The starting design is a nanobody of 120 residues, and the model cannot settle where it sits on its target, an acyl carrier protein from Pseudomonas.

Target: MNRNEIQQHVFNTIGRILVDKSEIHEDSSFKDLMLDEDDVNELFKQLQDDYGFEFPAAVKLRAVEKPEELILPMLVDLILMLKKDQPKRSGEKTEGTSKE

Starting nanobody: QVQLVETGGGLVQAGGSLRLSCAASGNIFDLLLMGWFRQAPGKQRELVAAIIGEDIIFYADSVKGRFTISRDNTKGSVYLQMNSLKPEDTAVYYCAAIALDPDGVTELYWGRGTQVTVSS

Predicted complex (target, then binder):
């Protein structure tokens, strides 16, 4: 999955979470998006489920405590770095296991 | 354009230590993340350690307590002190960085890698 696909998926995920339709720009910070703690937790949970990895707990904490320091390009690059390049045959661990 | 250059790899006996260094150069406004990945033959690349900003540090479970990541902001450098090395630490180690340029553009960069070999 290339960076543009990850970026678009991140934008789509945020769009589903934001009820009041804050504008999403390519360089938005978590502060610009006005994500509260529940929104941040939901966003990270969905991205972890979708890409099959866990963000470090310190990243999630920083997103809540200093949201101006986490911008969308950094989040996209973090996913690109942390996702595993695995065959699709493997099931990914989630609270509800997906199998094919 | 940003370049990452790793140094410090080599051959060491089990229980020994190595220190890896990585220097970033180029058109950099800020280094948002620096870190180390490794890839053993026949295995996928895995995260070893990363520093996000100046104070968020992550380690893979397999290296906690043995490896220490640090950063020198004045040199744009990241270091990995590897102690109590085991044969299973044998891999090519890659420096990675997320860099912000003065125009506000972020990109992910990788170094060429440095070989670490731990013999029993």
């Amino acid at each position: 999955m290339n960076r543009n696909e990850i970026q678009q998926h991140v934008f789509n995920t945020i769009g589903r979470i934001l009820v009041d339709k804050s504008e999403i720009h390519e360089d938005s910070s978590f502060k610009d998006l006005m994500l509260d703690e529940d929104d941040v937790n939901e966003l990270f949970k969905q991205l972890q489920d979708d890409y099959g990895f866990e963000f470090p707990a310190a990243v999630k904490l920083r997103a809540v405590e200093k949201p101006e320091e986490l911008i969308l390009p950094m989040l996209v690059d973090l996913i690109l770095m942390l996702k595993k390049d695995q065959p699709k045959r493997s099931g990914e661990k989630t609270e509800g296991t997906s199998k094919e | 354009q940003v370049q990452l250059v790793e140094t410090g790899g080599g051959l060491v006996q089990a229980g020994g230590s190595l220190r890896l260094s990585c220097a970033a150069s180029g058109n950099i406004f800020d280094l948002l993340l620096m870190g180390w990945f490794r890839q053993a033959p026949g295995k996928q690349r895995e995260l070893v350690a990363a520093i996000i900003g100046e104070d968020i540090i992550f380690y893979a479970d397999s290296v906690k307590g043995r490896f220490t990541i640090s950063r020198d902001n004045t040199k744009g450098s990241v270091y990995l002190q590897m102690n109590s090395l085991k044969p299973e630490d044998t891999a090519v180690y890659y420096c990675a960085a997320i860099a912000l340029d003065p125009d506000g553009v972020t990109e992910l960069y990788w170094g060429r890698g440095t070989q670490v070999t731990v013999s029993s």

Every structure and effect on binding here comes from computation, not experiment. Numbering runs sequentially along each chain, following no antibody scheme. Each candidate makes one change to the parent, the best design so far.

## Phenylalanine at 108

What's the likely effect of L108F, in CDR3? Likely a loss in binding. Neither version docks convincingly, so contacts cannot tell us why, and Leu108 stays.

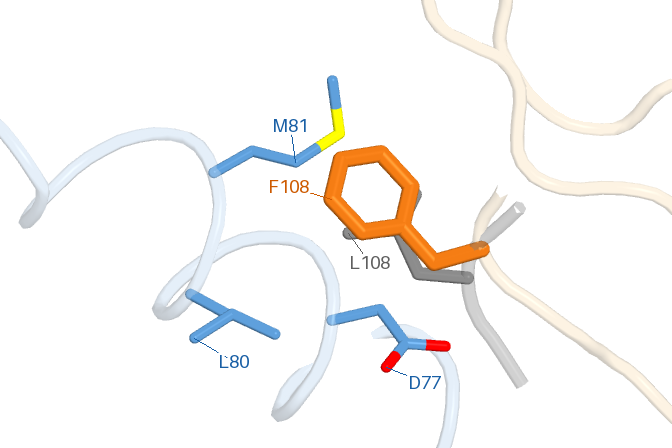
L108F near target Asp77, Leu80 and Met81, with the old side chain gray, the new one orange and target residues blue. In every panel, a dashed line is a polar contact in that particular model; the text follows the consensus of the predictions, so the two can differ.

## Leucine at 58

Would F58L, in CDR2, outcompete the parent? Plausibly not; they look evenly matched. Leu58 finds a greasy contact with target Pro56, where the parent had no reliable placement, but no predicted gain follows. Phe58 remains.

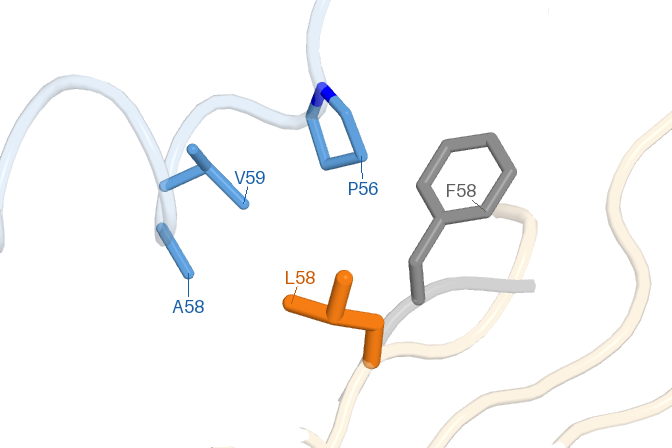
F58L with target Pro56, Ala58 and Val59.

## Glutamate at 32

Is L32E, in CDR1, better, worse or a tie? A predicted tie. Docking is uncertain with either leucine or the charged glutamate, and the parent stands.

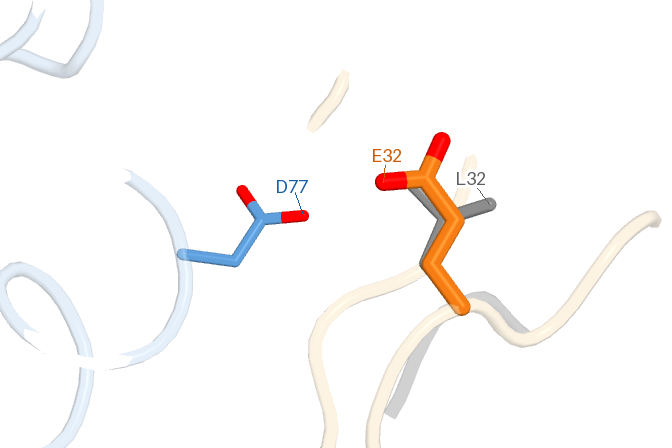
L32E with target Asp77, the old binder overlaid on the new pose.

## Tyrosine at 56

What should we expect from I56Y, in CDR2? Probably weaker binding. An aromatic ring replaces a compact side chain, but neither design has a dependable pose to explain the loss.

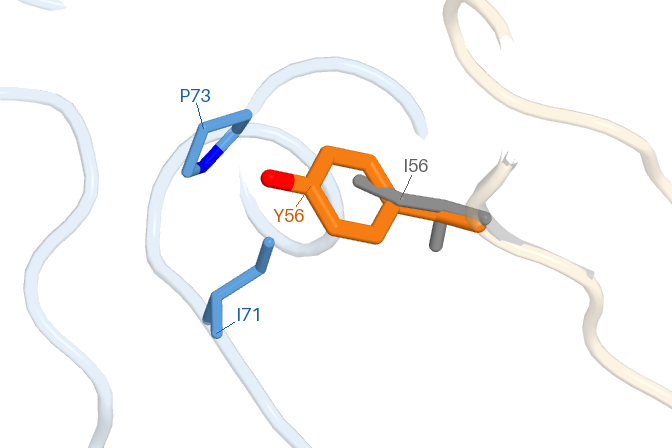
I56Y with target Ile71 and Pro73, the old binder overlaid on the new pose.

## Leucine at 98

Would I98L, in CDR3, beat the parent? No, plausibly it would lose. Only a branch point moves, so shape may matter here, though both placements are too uncertain to show how.

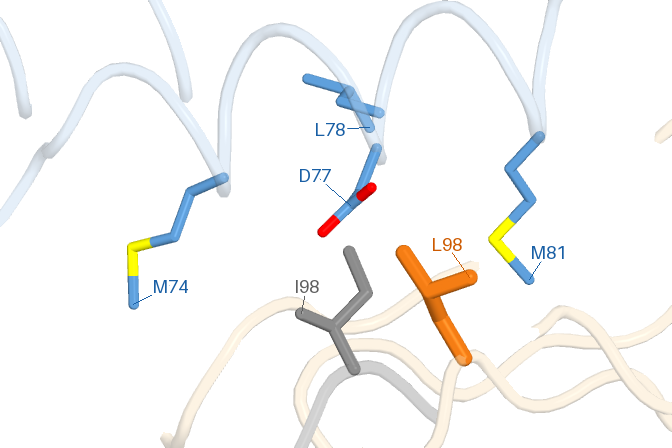
I98L with target Met74, Asp77, Leu78 and Met81.

## Tyrosine at 108

Better, worse or a tie for L108Y? Worse, by prediction. Docking stays unresolved, but tyrosine fares like phenylalanine, suggesting that this position dislikes aromatic bulk.

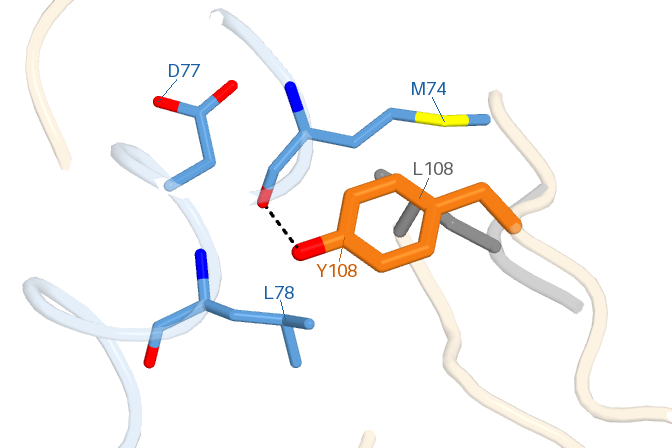
L108Y with target Met74, Asp77 and Leu78, the old binder overlaid on the new pose.

## Phenylalanine at 52

What is I52F, in CDR2, likely to do? Likely strengthen binding. Where the parent had no settled position, Phe52 now rests against Met74 on a target helix. Methionine's flexible, sulfur-bearing side chain suits an aromatic ring, which may help anchor the nanobody. This candidate becomes the parent.

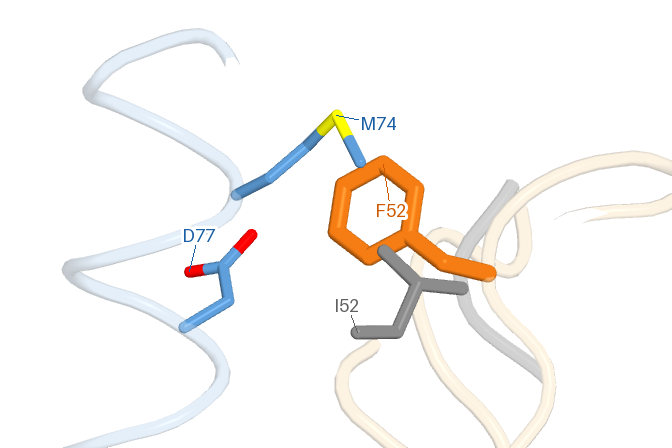
I52F with target Met74 and Asp77, the old binder overlaid on the new pose.

## Serine at 33

Would L33S, in CDR1, outcompete this parent? Yes, plausibly by a wide margin. Leu33 lay against target Asp77, Leu78 and Met81; Ser33 keeps only Asp77, but hydrogen-bonds to it. The nanobody resettles: its Phe52 reaches target Asp77 and its Ile56 meets target Ile71, while its Leu47 leaves target Leu82.

Why might a smaller residue help? Leucine offers a carboxylate no polar partner, whereas serine supplies one and perhaps frees room for a better fit. Ser33 is carried forward alongside Phe52.

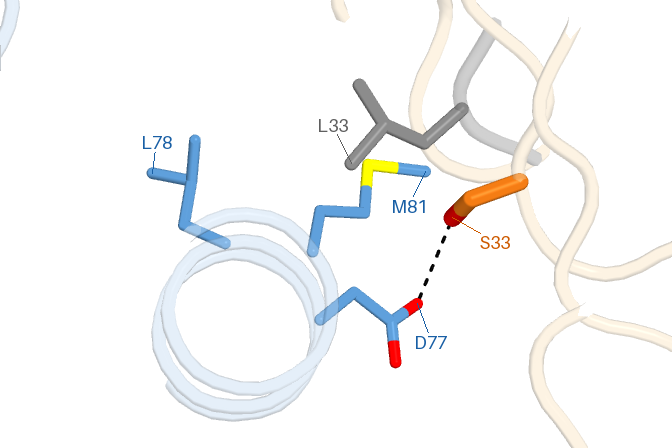
L33S with target Asp77, Leu78 and Met81.

## Lysine at 98

Is I98K better, worse or a tie? Predicted to be worse. Ile98 touches target Asp77, Leu80 and Met81. Lysine forms a salt bridge to Asp77, but abandons the hydrophobic pair and comes near the target's similarly charged Arg3.

As the nanobody moves, its Arg45 pairs with target Asp85, yet its Ser33 loses the hydrogen bond to Asp77. The new salt bridges apparently do not repay these losses.

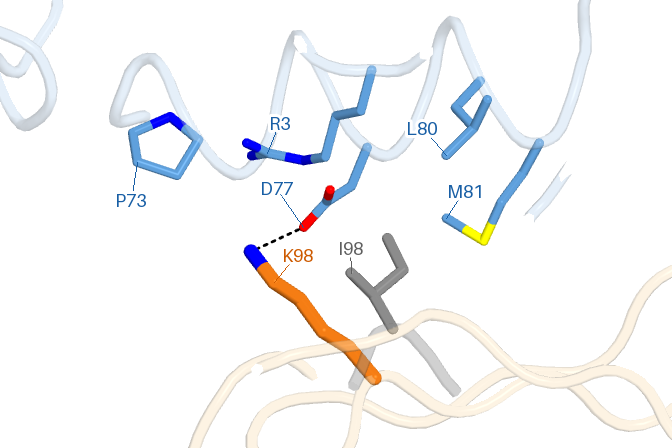
I98K with target Arg3, Pro73, Asp77, Leu80 and Met81.

## Isoleucine at 106

What's the likely effect of T106I, in CDR3? Likely no real change. Both side chains lean on target Arg3, so the hydroxyl seems dispensable and the extra carbon unrewarded. Thr106 stays.

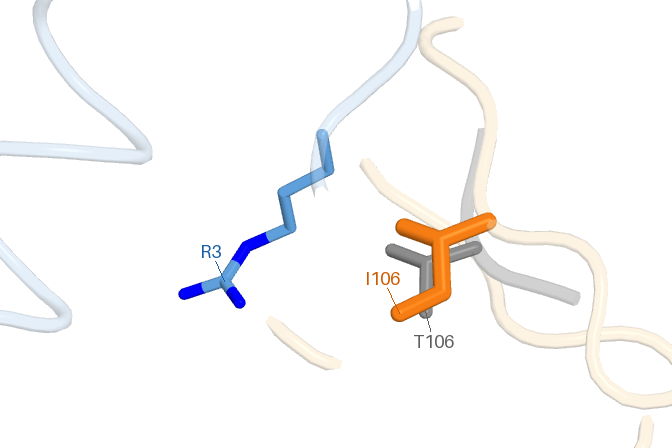
T106I with target Arg3.

## Glycine at 32

Would L32G displace the parent? Plausibly not; they look level. Leu32 only grazes target Arg3 and Asp77, and glycine holds no lasting contact. The binder moves, but there was seemingly little here to lose.

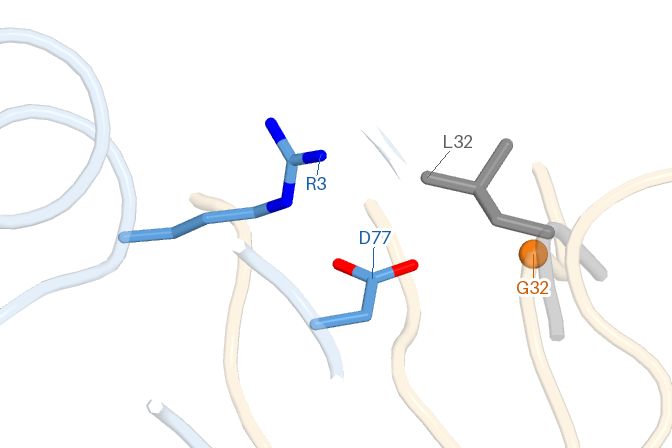
L32G with target Arg3 and Asp77.

## Valine at 58

Does F58V come out better, worse or tied? Worse, in the model. Phe58 spreads over target Pro56, Ala58 and Val59, while valine, in an altered pose, reaches only Val59. It is probably too short to cover this hydrophobic patch.

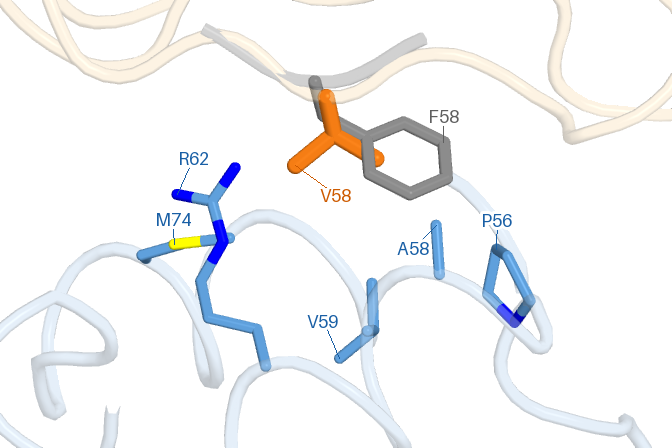
F58V with target Pro56, Ala58, Val59, Arg62 and Met74.

## Histidine at 98

What would I98H likely do? Likely weaken binding greatly. Histidine hydrogen-bonds to target Asp77 but gives up Leu80 and Met81. The nanobody repositions, its Ile56 trading target Ile71 for Glu69 and its Thr106 leaving target Arg3.

As with lysine, polar contact seems a poor exchange for hydrophobic cover. Since leucine also lost, isoleucine's particular shape may count too.

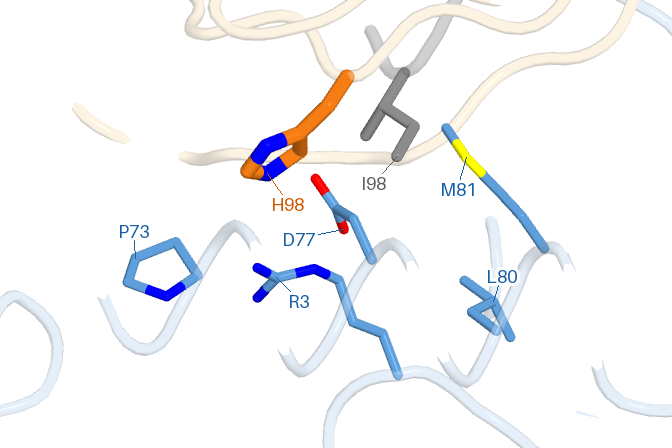
I98H with target Arg3, Pro73, Asp77, Leu80 and Met81.

## Threonine at 58

Would F58T outcompete the parent? No, plausibly it would fall behind. Threonine retains only Pro56 of the target patch under Phe58. In the rearranged complex, binder Phe52 slides from target Met74 to Met81 and Leu82, and binder Ser33 loses its hydrogen bond.

Both short replacements lose, while the longer leucine tied on an earlier parent, so reach probably matters.

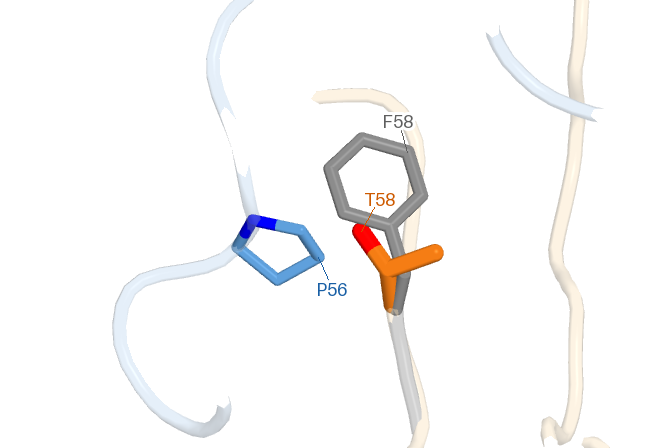
F58T with target Pro56, the old binder overlaid on the new pose.

## Aspartate at 56

Better, worse or a tie for I56D? A computed tie. Ile56 nestles against target Ile71 and Met74, which aspartate merely brushes as the binder adjusts. That packing appears inessential, although the earlier tyrosine result warns that not everything is tolerated. Ile56 remains.

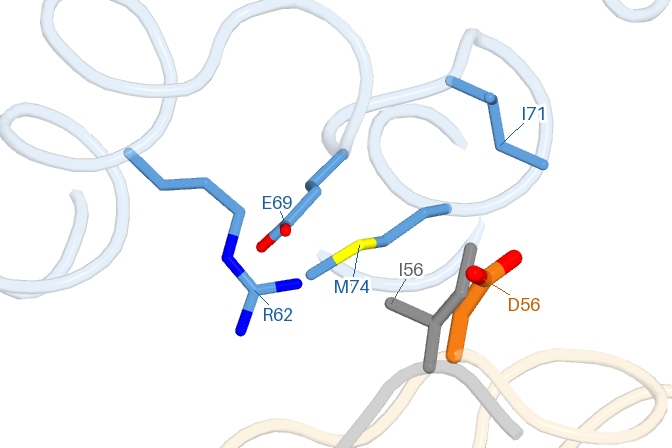
I56D with target Arg62, Glu69, Ile71 and Met74.

## Glycine at 109

What do we expect of Y109G, in CDR3? Likely little difference. The pose changes, but neither residue stays in touch with the target, which may be why the ring goes unmissed. The parent is kept.

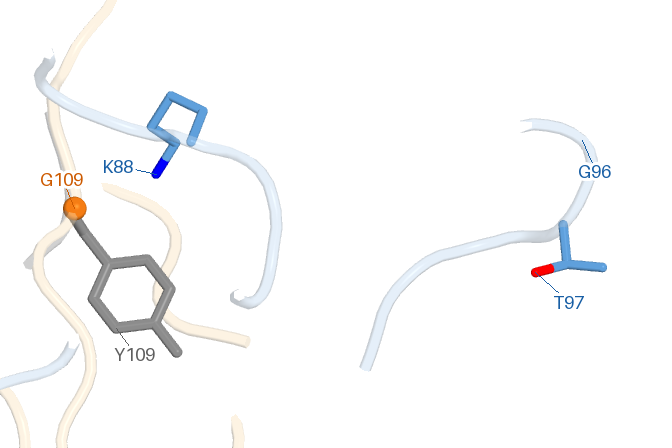
Y109G with target Lys88, Gly96 and Thr97.

## Lysine at 108

Would L108K beat the parent? No, it would probably lose. Like leucine, lysine lies against target Leu80 and Met81. It adds hydrogen bonds to the backbone of target Leu80 and Lys83 and a salt bridge to Asp85, which binder Trp110 also hydrogen-bonds in the new pose.

These additions do not explain a loss. Stripping water from a charge may be costly, and with both aromatics also losing, leucine may simply fit best.

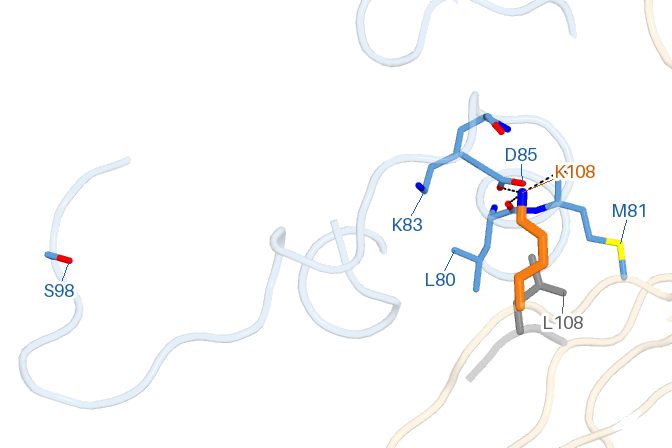
L108K with target Leu80, Met81, Lys83, Asp85 and Ser98.

## Arginine at 52

Is F52R better, worse or a tie? Better, by prediction. Phe52 contacts target Met74, Asp77 and Leu78; arginine lies along Pro73 and Met74 and forms a salt bridge to Asp77. The nanobody shifts, its Phe58 gaining target Leu70, its Ile98 losing target Met81 and its Thr106 losing target Arg3.

Arginine's long stem seems to preserve packing while its tip meets the acid, outweighing the nearby positive charge of target Arg3. The change is kept.

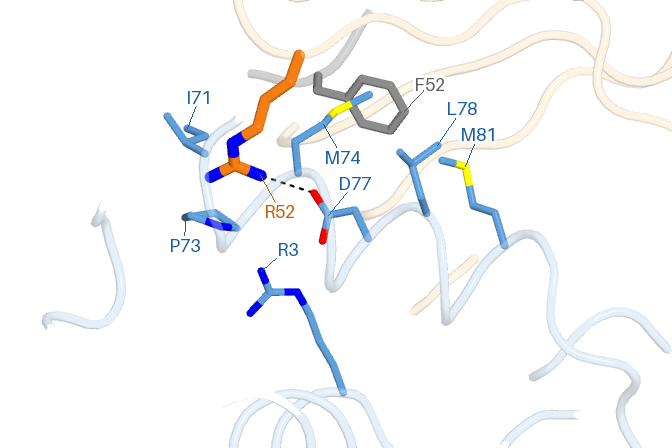
F52R with target Arg3, Ile71, Pro73, Met74, Asp77, Leu78 and Met81.

## What this target wants

The best design carries L33S and, by way of phenylalanine, I52R. It is predicted to bind far better than the start, through a confidently modelled interface.

Final nanobody: QVQLVETGGGLVQAGGSLRLSCAASGNIFDLLSMGWFRQAPGKQRELVAAIRGEDIIFYADSVKGRFTISRDNTKGSVYLQMNSLKPEDTAVYYCAAIALDPDGVTELYWGRGTQVTVSS

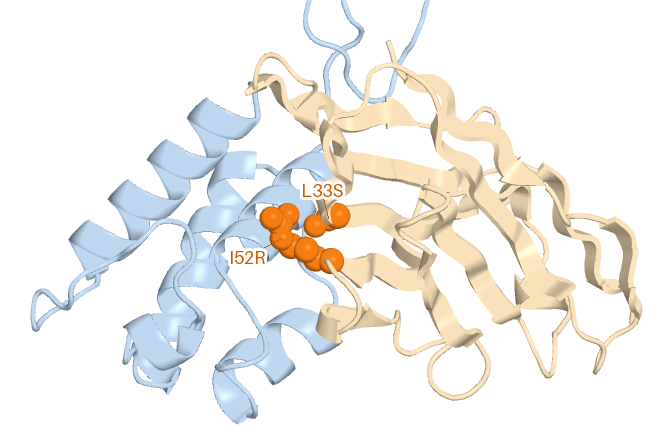
The whole final complex, with the target pale blue, the binder pale orange and side chains that differ from the start as orange spheres.

The predictions favor polar partners for target Asp77, placed where they fit: a small hydrogen-bonding serine at binder position 33 and a long, positive arginine at 52.

Around that acid, they favor hydrophobic cover. Binder position 58 wants a large nonpolar side chain, and its phenylalanine now spans target Ala58, Val59, Arg62, Leu70, Met74 and Leu78. Positions 98 and 108 prefer isoleucine and leucine respectively, beside target Leu80. Framework Phe37 covers target Met81 and Leu82, framework Leu47 meets target Pro56, and the backbone of binder Ile57 hydrogen-bonds to target Arg62, though none of these binder positions was varied.

Binder positions 32, 106 and 109 look forgiving, and 56 accepts aspartate but not tyrosine. The predictions argue against short side chains at 58, aromatics or lysine at 108, and lysine, histidine or even leucine at 98. A new salt bridge or hydrogen bond is not enough by itself to improve predicted binding.